# Side-chain preferences of a minibinder for a streptococcal polyprenyl synthetase

A glycine, lacking a side chain, left an opening on one helix of the target, a polyprenyl synthetase family protein from an unclassified Streptococcus. Around it lay a largely hydrophobic site with charged edges, against which a 63-residue helical minibinder was placed. All structures were computed, and all outcomes were predictions drawn from them rather than measurements.

Target sequence: MQTIIGFESVSDTLVETALGRSIKGKTAELFWLACKEGAYFGGCDVQTVRLAGRIGRNIGFAFQIYDDILDYTADQDKLKKPVLEDLGQGIYTLPLLLAKQQNPEALIPYLCKQSAITPDEITEVAKLVVQLGGVEQAKQMAQAFTQKALIDIKKLPNSPAKDCIQQLTLQLLQRQY

Starting binder sequence: LIDRVREILDAVNAADSFPAFVRAFHAVFLQLAKGVSERRRRRVERYLDRFLRRYRRYRRRRR

The two are predicted to dock like this:
Amino acid sequence: MQTIIGFESVSDTLVETALGRSIKGKTAELFWLACKEGAYFGGCDVQTVRLAGRIGRNIGFAFQIYDDILDYTADQDKLKKPVLEDLGQGIYTLPLLLAKQQNPEALIPYLCKQSAITPDEITEVAKLVVQLGGVEQAKQMAQAFTQKALIDIKKLPNSPAKDCIQQLTLQLLQRQY
Amino acid sequence: LIDRVREILDAVNAADSFPAFVRAFHAVFLQLAKGVSERRRRRVERYLDRFLRRYRRYRRRRR
């Protein structure tokens, strides 16, 4: 089994749950479709079409994870609404799930409140998510998906299009760090 | 050729949004090998736009 930074410290089920519960499946699927379909109709061979799909999927995973991280590192006034809506719907994004795995006893009392959780309690949850390493572990996973995409982009045929794909990838994902 | 790549990058920089990046990746991969006729490109891009519109409605429930 190939080792991805951070994956050895979390179960595959937890990662799949986080990526499956959010609309990240739609995000990764859209990038996968755009890249795969573009390569196909652009006339690439089947191996390059599959490579393009894999590039798109990994970019989509990285983008979604970085988007989730912003909910826990952003301005406190901006934290309230997205996190409150997610928790009220029972939606736990990857940083929260990783923190819960580290210390369920610290987080479960807040999560059991569901829609009754207060803005001050959401601030405490966000603080715990950071303190328990949920953001750092999620960042490591997003970096791993980014590296996978960049490695695969280097395998594309040399052209101005390949250079543009690399520029787009760095522009999309570097600004999240 | 070069003008098209620059046009894609300019559009992303102007919009700076998730749909703009999806469209940009699609457009650049369309140019990776032989390319595609203008008529076929428009058809393929219309299909992509349909999926992007569904994504926007779906995403409003989250953020």
């Amino acid at each position: 089994m190939q080792t991805i930074i951070g994956f050895e410290s979390v179960s595959d089920t937890l990662v799949e749950t986080a990526l499956g519960r959010s609309i990240k499946g739609k995000t990764a699927e859209l990038f996968w479709l755009a890249c795969k379909e573009g390569a196909y109709f652009g006339g690439c061979d089947v191996q390059t079409v599959r490579l393009a799909g894999r590039i798109g999927r990994n970019i989509g995973f990285a983008f979604q994870i970085y988007d989730d991280i912003l909910d826990y590192t952003a301005d406190q006034d901006k934290l309230k609404k997205p996190v409150l809506e997610d928790l009220g719907q029972g939606i736990y994004t990857l940083p929260l799930l990783l923190a819960k795995q580290q210390n369920p006893e610290a987080l479960i009392p807040y999560l059991c409140k569901q829609s009754a959780i207060t803005p001050d309690e959401i601030t405490e949850v966000a603080k715990l998510v950071v303190q328990l390493g949920g953001v750092e572990q999620a960042k490591q996973m997003a970096q791993a998906f980014t590296q996978k995409a960049l490695i695969d982009i280097k395998k594309l045929p040399n052209s101005p299009a390949k250079d543009c794909i690399q520029q787009l990838t760095l522009q999309l994902l570097q600004r999240q760090y | 050729l070069i003008d098209r790549v620059r046009e894609i990058l300019d559009a992303v920089n102007a919009a700076d949004s998730f749909p703009a990046f999806v469209r940009a990746f699609h457009a650049v991969f369309l140019q990776l090998a032989k390319g595609v006729s203008e008529r076929r490109r428009r058809r393929v891009e219309r299909y992509l736009d349909r999926f992007l519109r569904r994504y926007r409605r779906y995403r409003r429930r989250r953020r």

Each variant was compared with its parent, the best design up to that point.

## The central helix and the hydrophobic groove

The first variant, Phe21Met with Tyr47Arg and Arg54Ala, ranked about level with the starting design and was not kept. On the binder's central helix, Met21 still touched target Phe31 but exchanged Leu168, Gln171 and Leu172 for Phe63. On its third helix, Arg47 formed a salt bridge with target Glu37, while position 54 had no stable partner before or after.

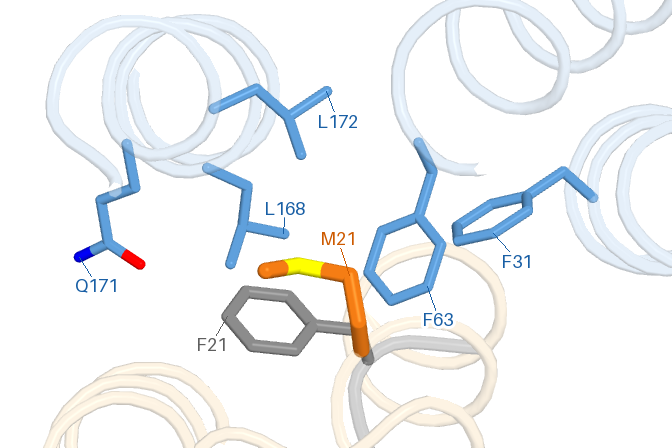
Phe21Met is shown with the old side chain gray, the new one orange, and target Phe31, Phe63, Leu168, Gln171 and Leu172 blue. Each close-up shows one of several predicted models, with close polar atoms joined by dashes; some don't hold up in repeat predictions, and the text doesn't count them.

Leu30Phe with Arg63Leu was predicted to diminish binding. Binder Phe30 retained target Gly38 and Phe41 and reached Gly42, but the backbone hydrogen bond from binder Lys34 to that last residue disappeared. The ring may have crowded the loop following the central helix. Binder position 63 stayed clear of the target.

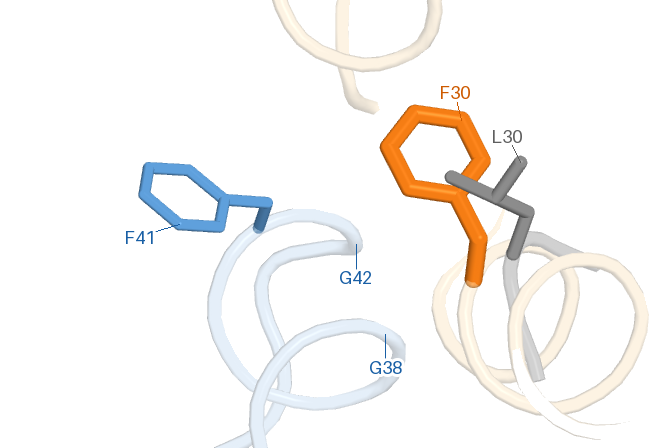
Leu30Phe is shown beside target Gly38, Phe41 and Gly42.

With Phe29His and Arg59Asn, the modelled interaction became far weaker, and the binder could not be placed reliably. In the parent, Phe29 filled a pocket of target Cys35, Gly38, Ala39, Ala52, Ile55, Leu156 and Ile165, and Arg59 paired with target Asp67. A smaller, polar ring probably suited this nonpolar pocket poorly, although removing the charge may also have mattered.

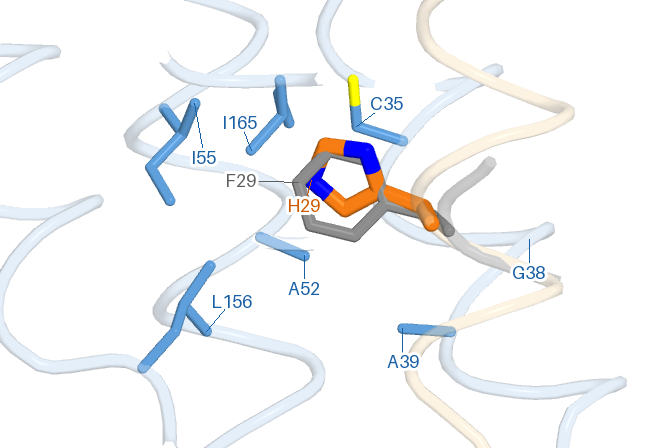
Phe29His is shown with target residues including Cys35, Gly38, Ile55 and Ile165.

## The third helix

Tyr47Arg with Phe51Ile ranked better, and this variant became the parent. Binder Arg47 formed a salt bridge to target Glu37 where tyrosine had made no lasting contact, and Ile51 rested on target Leu33 as phenylalanine had. The charge pair plausibly helped, but it had also appeared in the first variant without a net gain, so neither substitution could be credited alone.

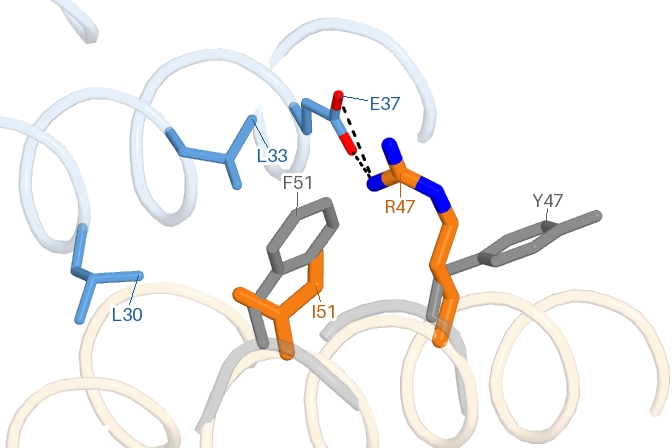
Phe51Ile and Tyr47Arg are shown near target Leu30, Leu33 and Glu37.

## The walls and flanks of the groove

Phe21Met with Val28Ala left predicted binding essentially unchanged, and the parent was retained. Binder Met21 gave up target Gln171 and Leu172 for Phe63 while keeping Phe31. Further along the central helix, Ala28 kept target Ile165 but no longer reached Ala161 or Cys164. Both positions apparently accepted a different nonpolar side chain.

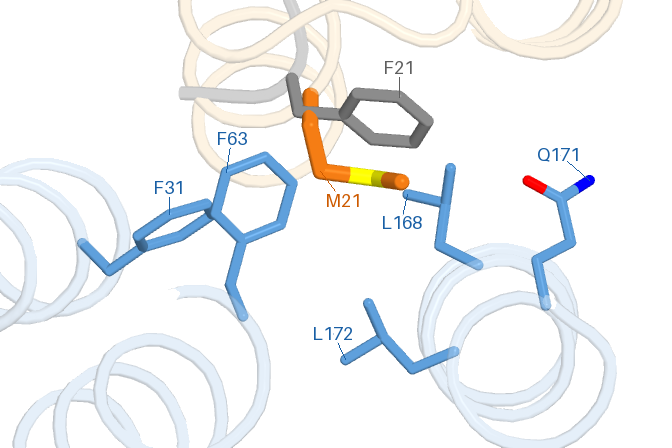
Phe21Met is shown among target Phe31, Phe63, Leu168, Gln171 and Leu172.

A variant carrying Leu1Trp, Val28Phe and Val44Tyr also ranked alongside the parent. Binder Phe28 spread across target Leu156, Ala161, Lys162 and Ile165, Tyr44 stayed on target Phe41, and Trp1 lost leucine's contact with target Pro160. Polar links to target Gln171 and Arg175 vanished, possibly offsetting the added packing.

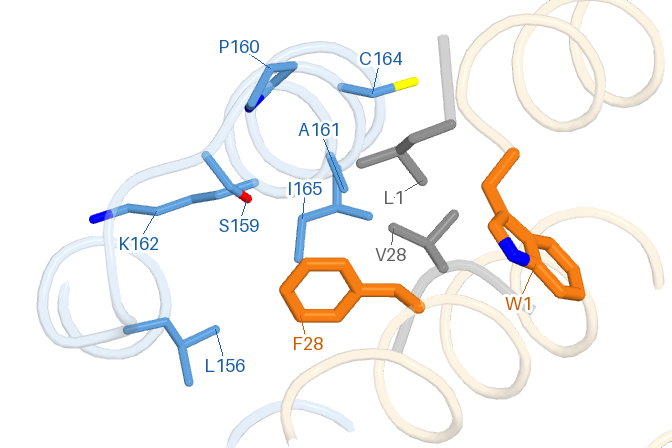
Val28Phe and Leu1Trp are shown with target residues including Leu156, Pro160, Ala161 and Ile165.

Leu32Met with Leu52Glu was predicted to diminish binding greatly. In the binder's loop, Met32 added target Pro157 and Ala161 to its contacts with Cys44 and Leu156, but binder Gly35 lost its backbone hydrogen bond to target Gly42. On the third helix, Glu52 lost leucine's light contact with target Leu30. Either a disturbed loop or a charge beside nonpolar surface could have been responsible.

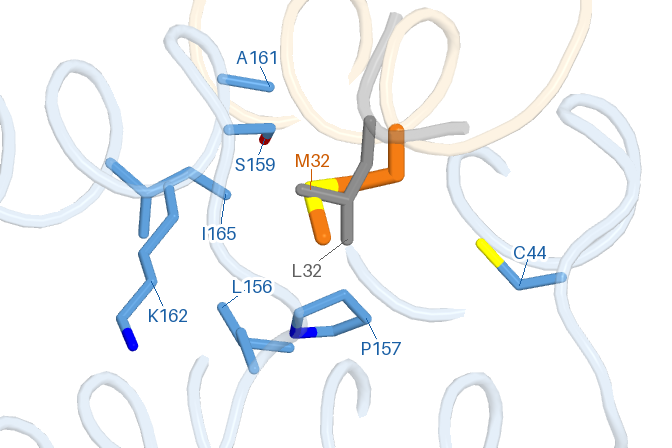
Leu32Met is shown with target residues including Cys44, Leu156, Pro157 and Ala161.

The pair Phe21Glu and His26Glu ranked far worse. Binder Glu21 placed a carboxylate against target Phe31, Phe63 and Leu172, while Glu26, still on target Ala34, lay near the like charge of target Glu37. The binder shifted and lost its polar links to target Gln171 and Arg175. Charge burial and repulsion were both likely costs.

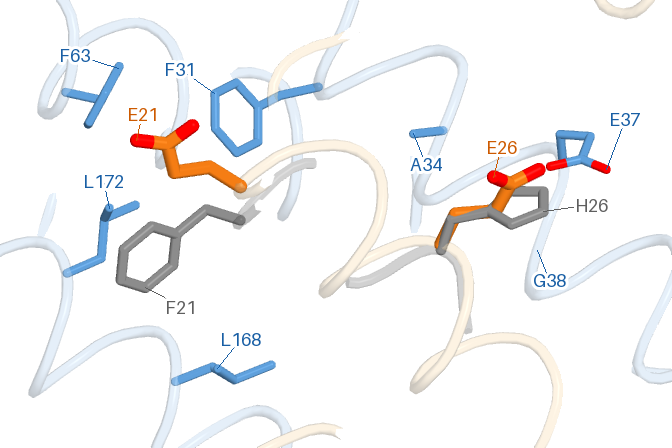
Phe21Glu and His26Glu are shown with target residues including Phe31, Ala34, Glu37 and Phe63.

Combining Phe21Met, Val28Ala and Arg62His made little difference to the modelled interaction, so the parent stayed. Binder Met21 kept only target Phe31, and Ala28 only target Ile165. Near the binder's C terminus, His62 lay against target Ile23 in place of arginine's salt bridge to Asp67, suggesting that this bridge was dispensable.

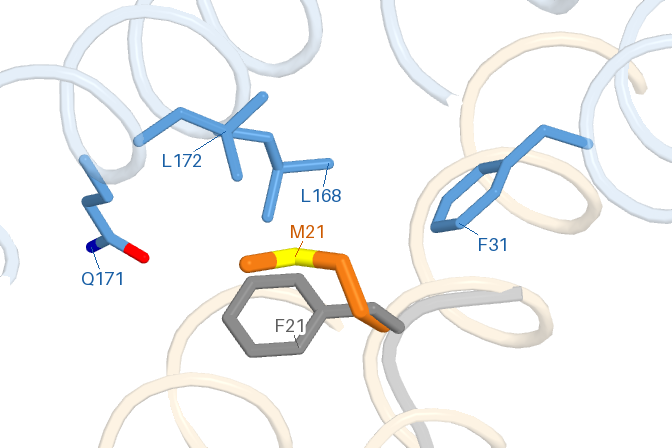
Phe21Met is shown beside target Phe31, Leu168, Gln171 and Leu172.

## The pocket around target Cys35 and Gly38

Phe29Tyr with Leu48Asn made the modelled interaction much weaker. Binder Tyr29 still touched target Cys35, Gly38, Ala39 and Ala52 but lost Ile55, Leu156 and Ile165, as though the pocket could not accommodate a hydroxyl. Binder Asn48 grazed target Ala34, where the parent's leucine had no stable contact, and its share of the loss was unresolved.

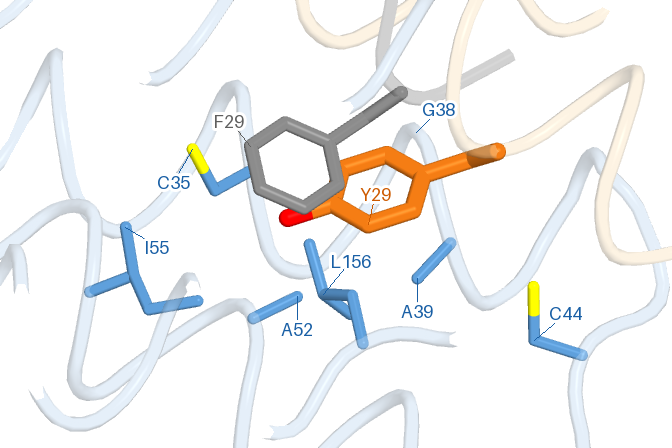
Phe29Tyr is shown with target residues including Cys35, Gly38, Ala39 and Ala52.

Phe29Tyr, this time with Arg47Gln and Leu48Gln, ranked far worse than the parent. No trustworthy complex emerged, so the new contacts were unknown. The variant put a hydroxyl on the binder's pocket-filling ring, removed the charge that had paired with target Glu37, and replaced a leucine that may have supported the binder's own fold.

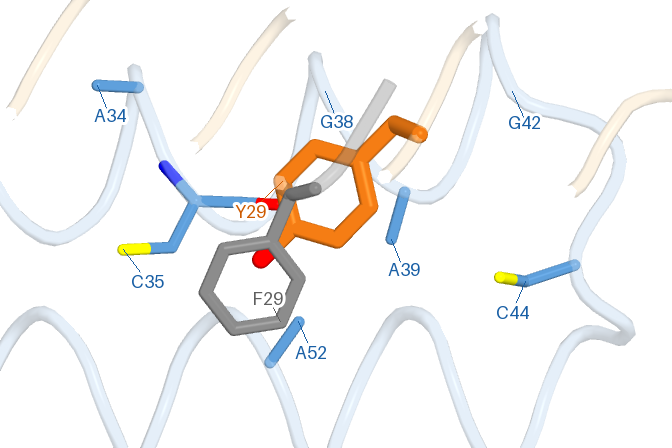
Phe29Tyr is shown with the variant laid onto the parent's pose, near target Cys35, Gly38, Ala39 and Ala52.

Predicted binding diminished sharply with Phe25Lys, Ala33Val and Arg62Asn, and the binder's placement became uncertain. In the parent, Phe25 lay among target Phe31, Cys35, Ile59, Leu168 and Thr169, Ala33 touched target Cys44, and Arg62 paired with target Asp67. Since losing that bridge had been tolerated before, lysine in the hydrophobic groove was a likelier cause, though it was not tested alone.

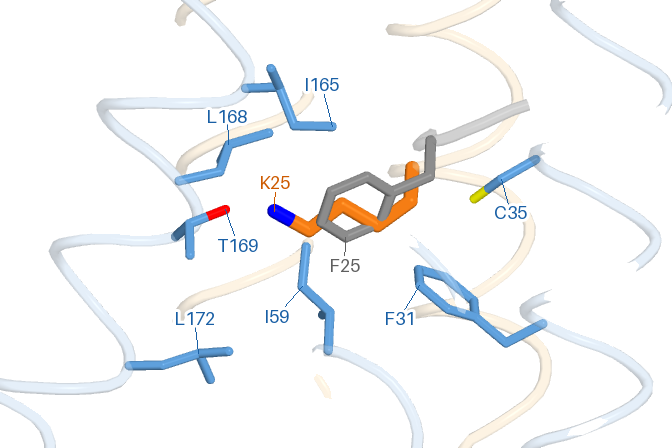
Phe25Lys is shown with target residues including Phe31, Cys35, Ile59 and Leu168.

The variant with Leu30Asp, Gln31Met and Ala33Arg ranked far worse and yielded no dependable binding geometry. The parent's Leu30 had covered target Gly38 and Phe41, its Gln31 had brushed target Ala161, and its Ala33 had sat against target Cys44. Charged side chains at binder positions 30 and 33 probably fitted this uncharged surface badly.

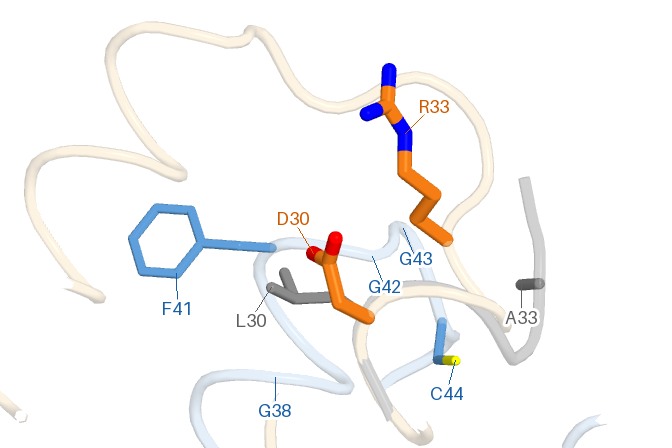
Ala33Arg and Leu30Asp are shown near target Gly38, Phe41, Gly42, Gly43 and Cys44.

## The edges of the interface

With Leu52Gln and Arg61Ser, the modelled interaction grew far weaker. Binder Gln52 lost the light contact with target Leu30. Ser61 gave up arginine's salt bridges to target Asp67, Asp71 and Asp86, along with a close approach to the like-charged Lys24. Leaving this acidic patch may have been costly, but a polar residue at binder position 52 had again accompanied a large drop, and the hydrogen bond from binder Gly35 to target Gly42 was again missing.

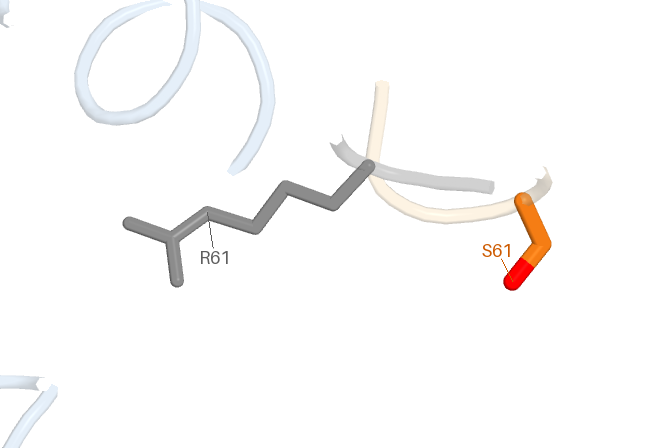
Arg61Ser is shown with the parent laid onto the new pose and no target residue near enough to draw.

Asn13Asp, Ser17Pro and Phe18Met together were predicted to boost binding and were carried forward. At the start of the binder's central helix, Pro17 met target Phe63, which serine had not. Met18 kept target Leu30, Phe31 and Phe63 but released Thr27. Binder Asp13 lost asparagine's hydrogen bond to target Gln171, and binder Asp16 its salt bridge to target Arg175. Proline often suits a helix's first turn, but the contacts alone did not explain the gain.

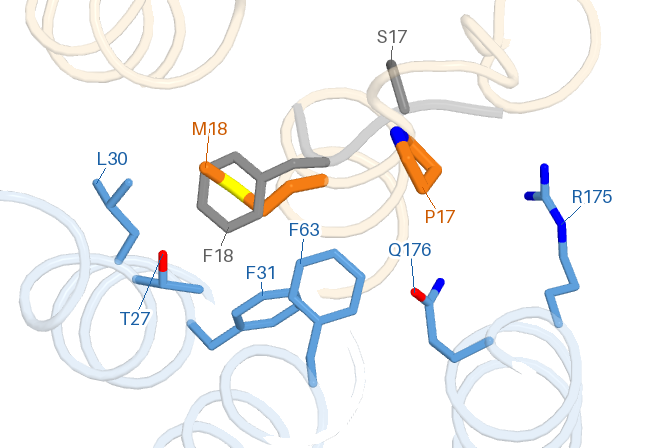
Phe18Met and Ser17Pro are shown with target residues including Thr27, Leu30, Phe31 and Phe63.

Leu9Ile with Leu32Gln ranked worse than this new parent. On the binder's first helix, Ile9 settled against target Leu168, which leucine had only grazed. Binder Gln32 moved from target Cys44 to Ala161, binder Ala33 also left Cys44, and binder Lys34 lost its backbone hydrogen bond to target Gly42. The polar side chain may have unseated the loop.

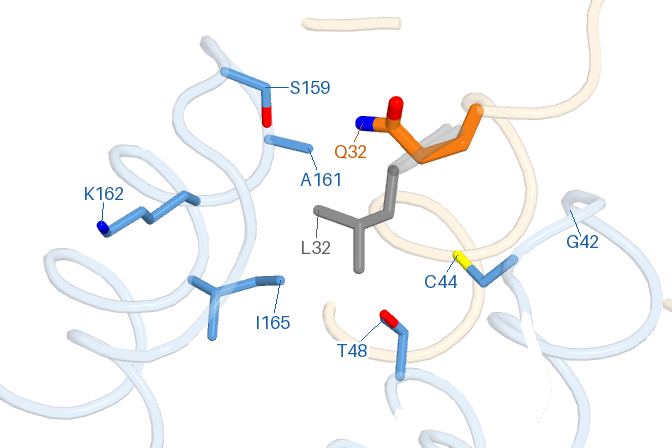
Leu32Gln is shown with target residues including Gly42, Cys44 and Ala161.

## The interface as a whole

The best design carried Asn13Asp, Ser17Pro, Phe18Met, Tyr47Arg and Phe51Ile. It ranked far better than the start, and its interface was predicted with confidence.

Final binder sequence: LIDRVREILDAVDAADPMPAFVRAFHAVFLQLAKGVSERRRRRVERRLDRILRRYRRYRRRRR

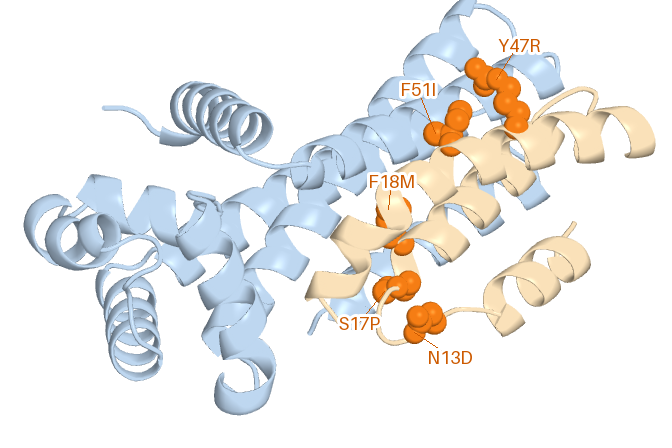
The final complex is shown with the target pale blue, the binder pale orange, and side chains that differ from the start as orange spheres.

The predictions favored a nonpolar face on the binder's central helix, with Phe25 in the groove, Phe29 in the pocket beside target Gly38, and Leu30 against target Phe41. Binder position 21 accepted phenylalanine or methionine, and position 28 accepted alanine, valine or phenylalanine. Pro17 and Met18 near target Phe63 were favored as a group with Asp13, as was Arg47, facing target Glu37, together with Ile51.

They also favored keeping binder Leu32, Leu52 and Arg61, along with the loop's backbone hydrogen bonds to target Gly42. Because substitutions always came in combination, these preferences were inferences. The changes to avoid, by the same predictions, were charges at binder positions 21, 25, 30 and 33, polar rings at 29, polar side chains at 48 and 52, and an acidic residue next to target Glu37.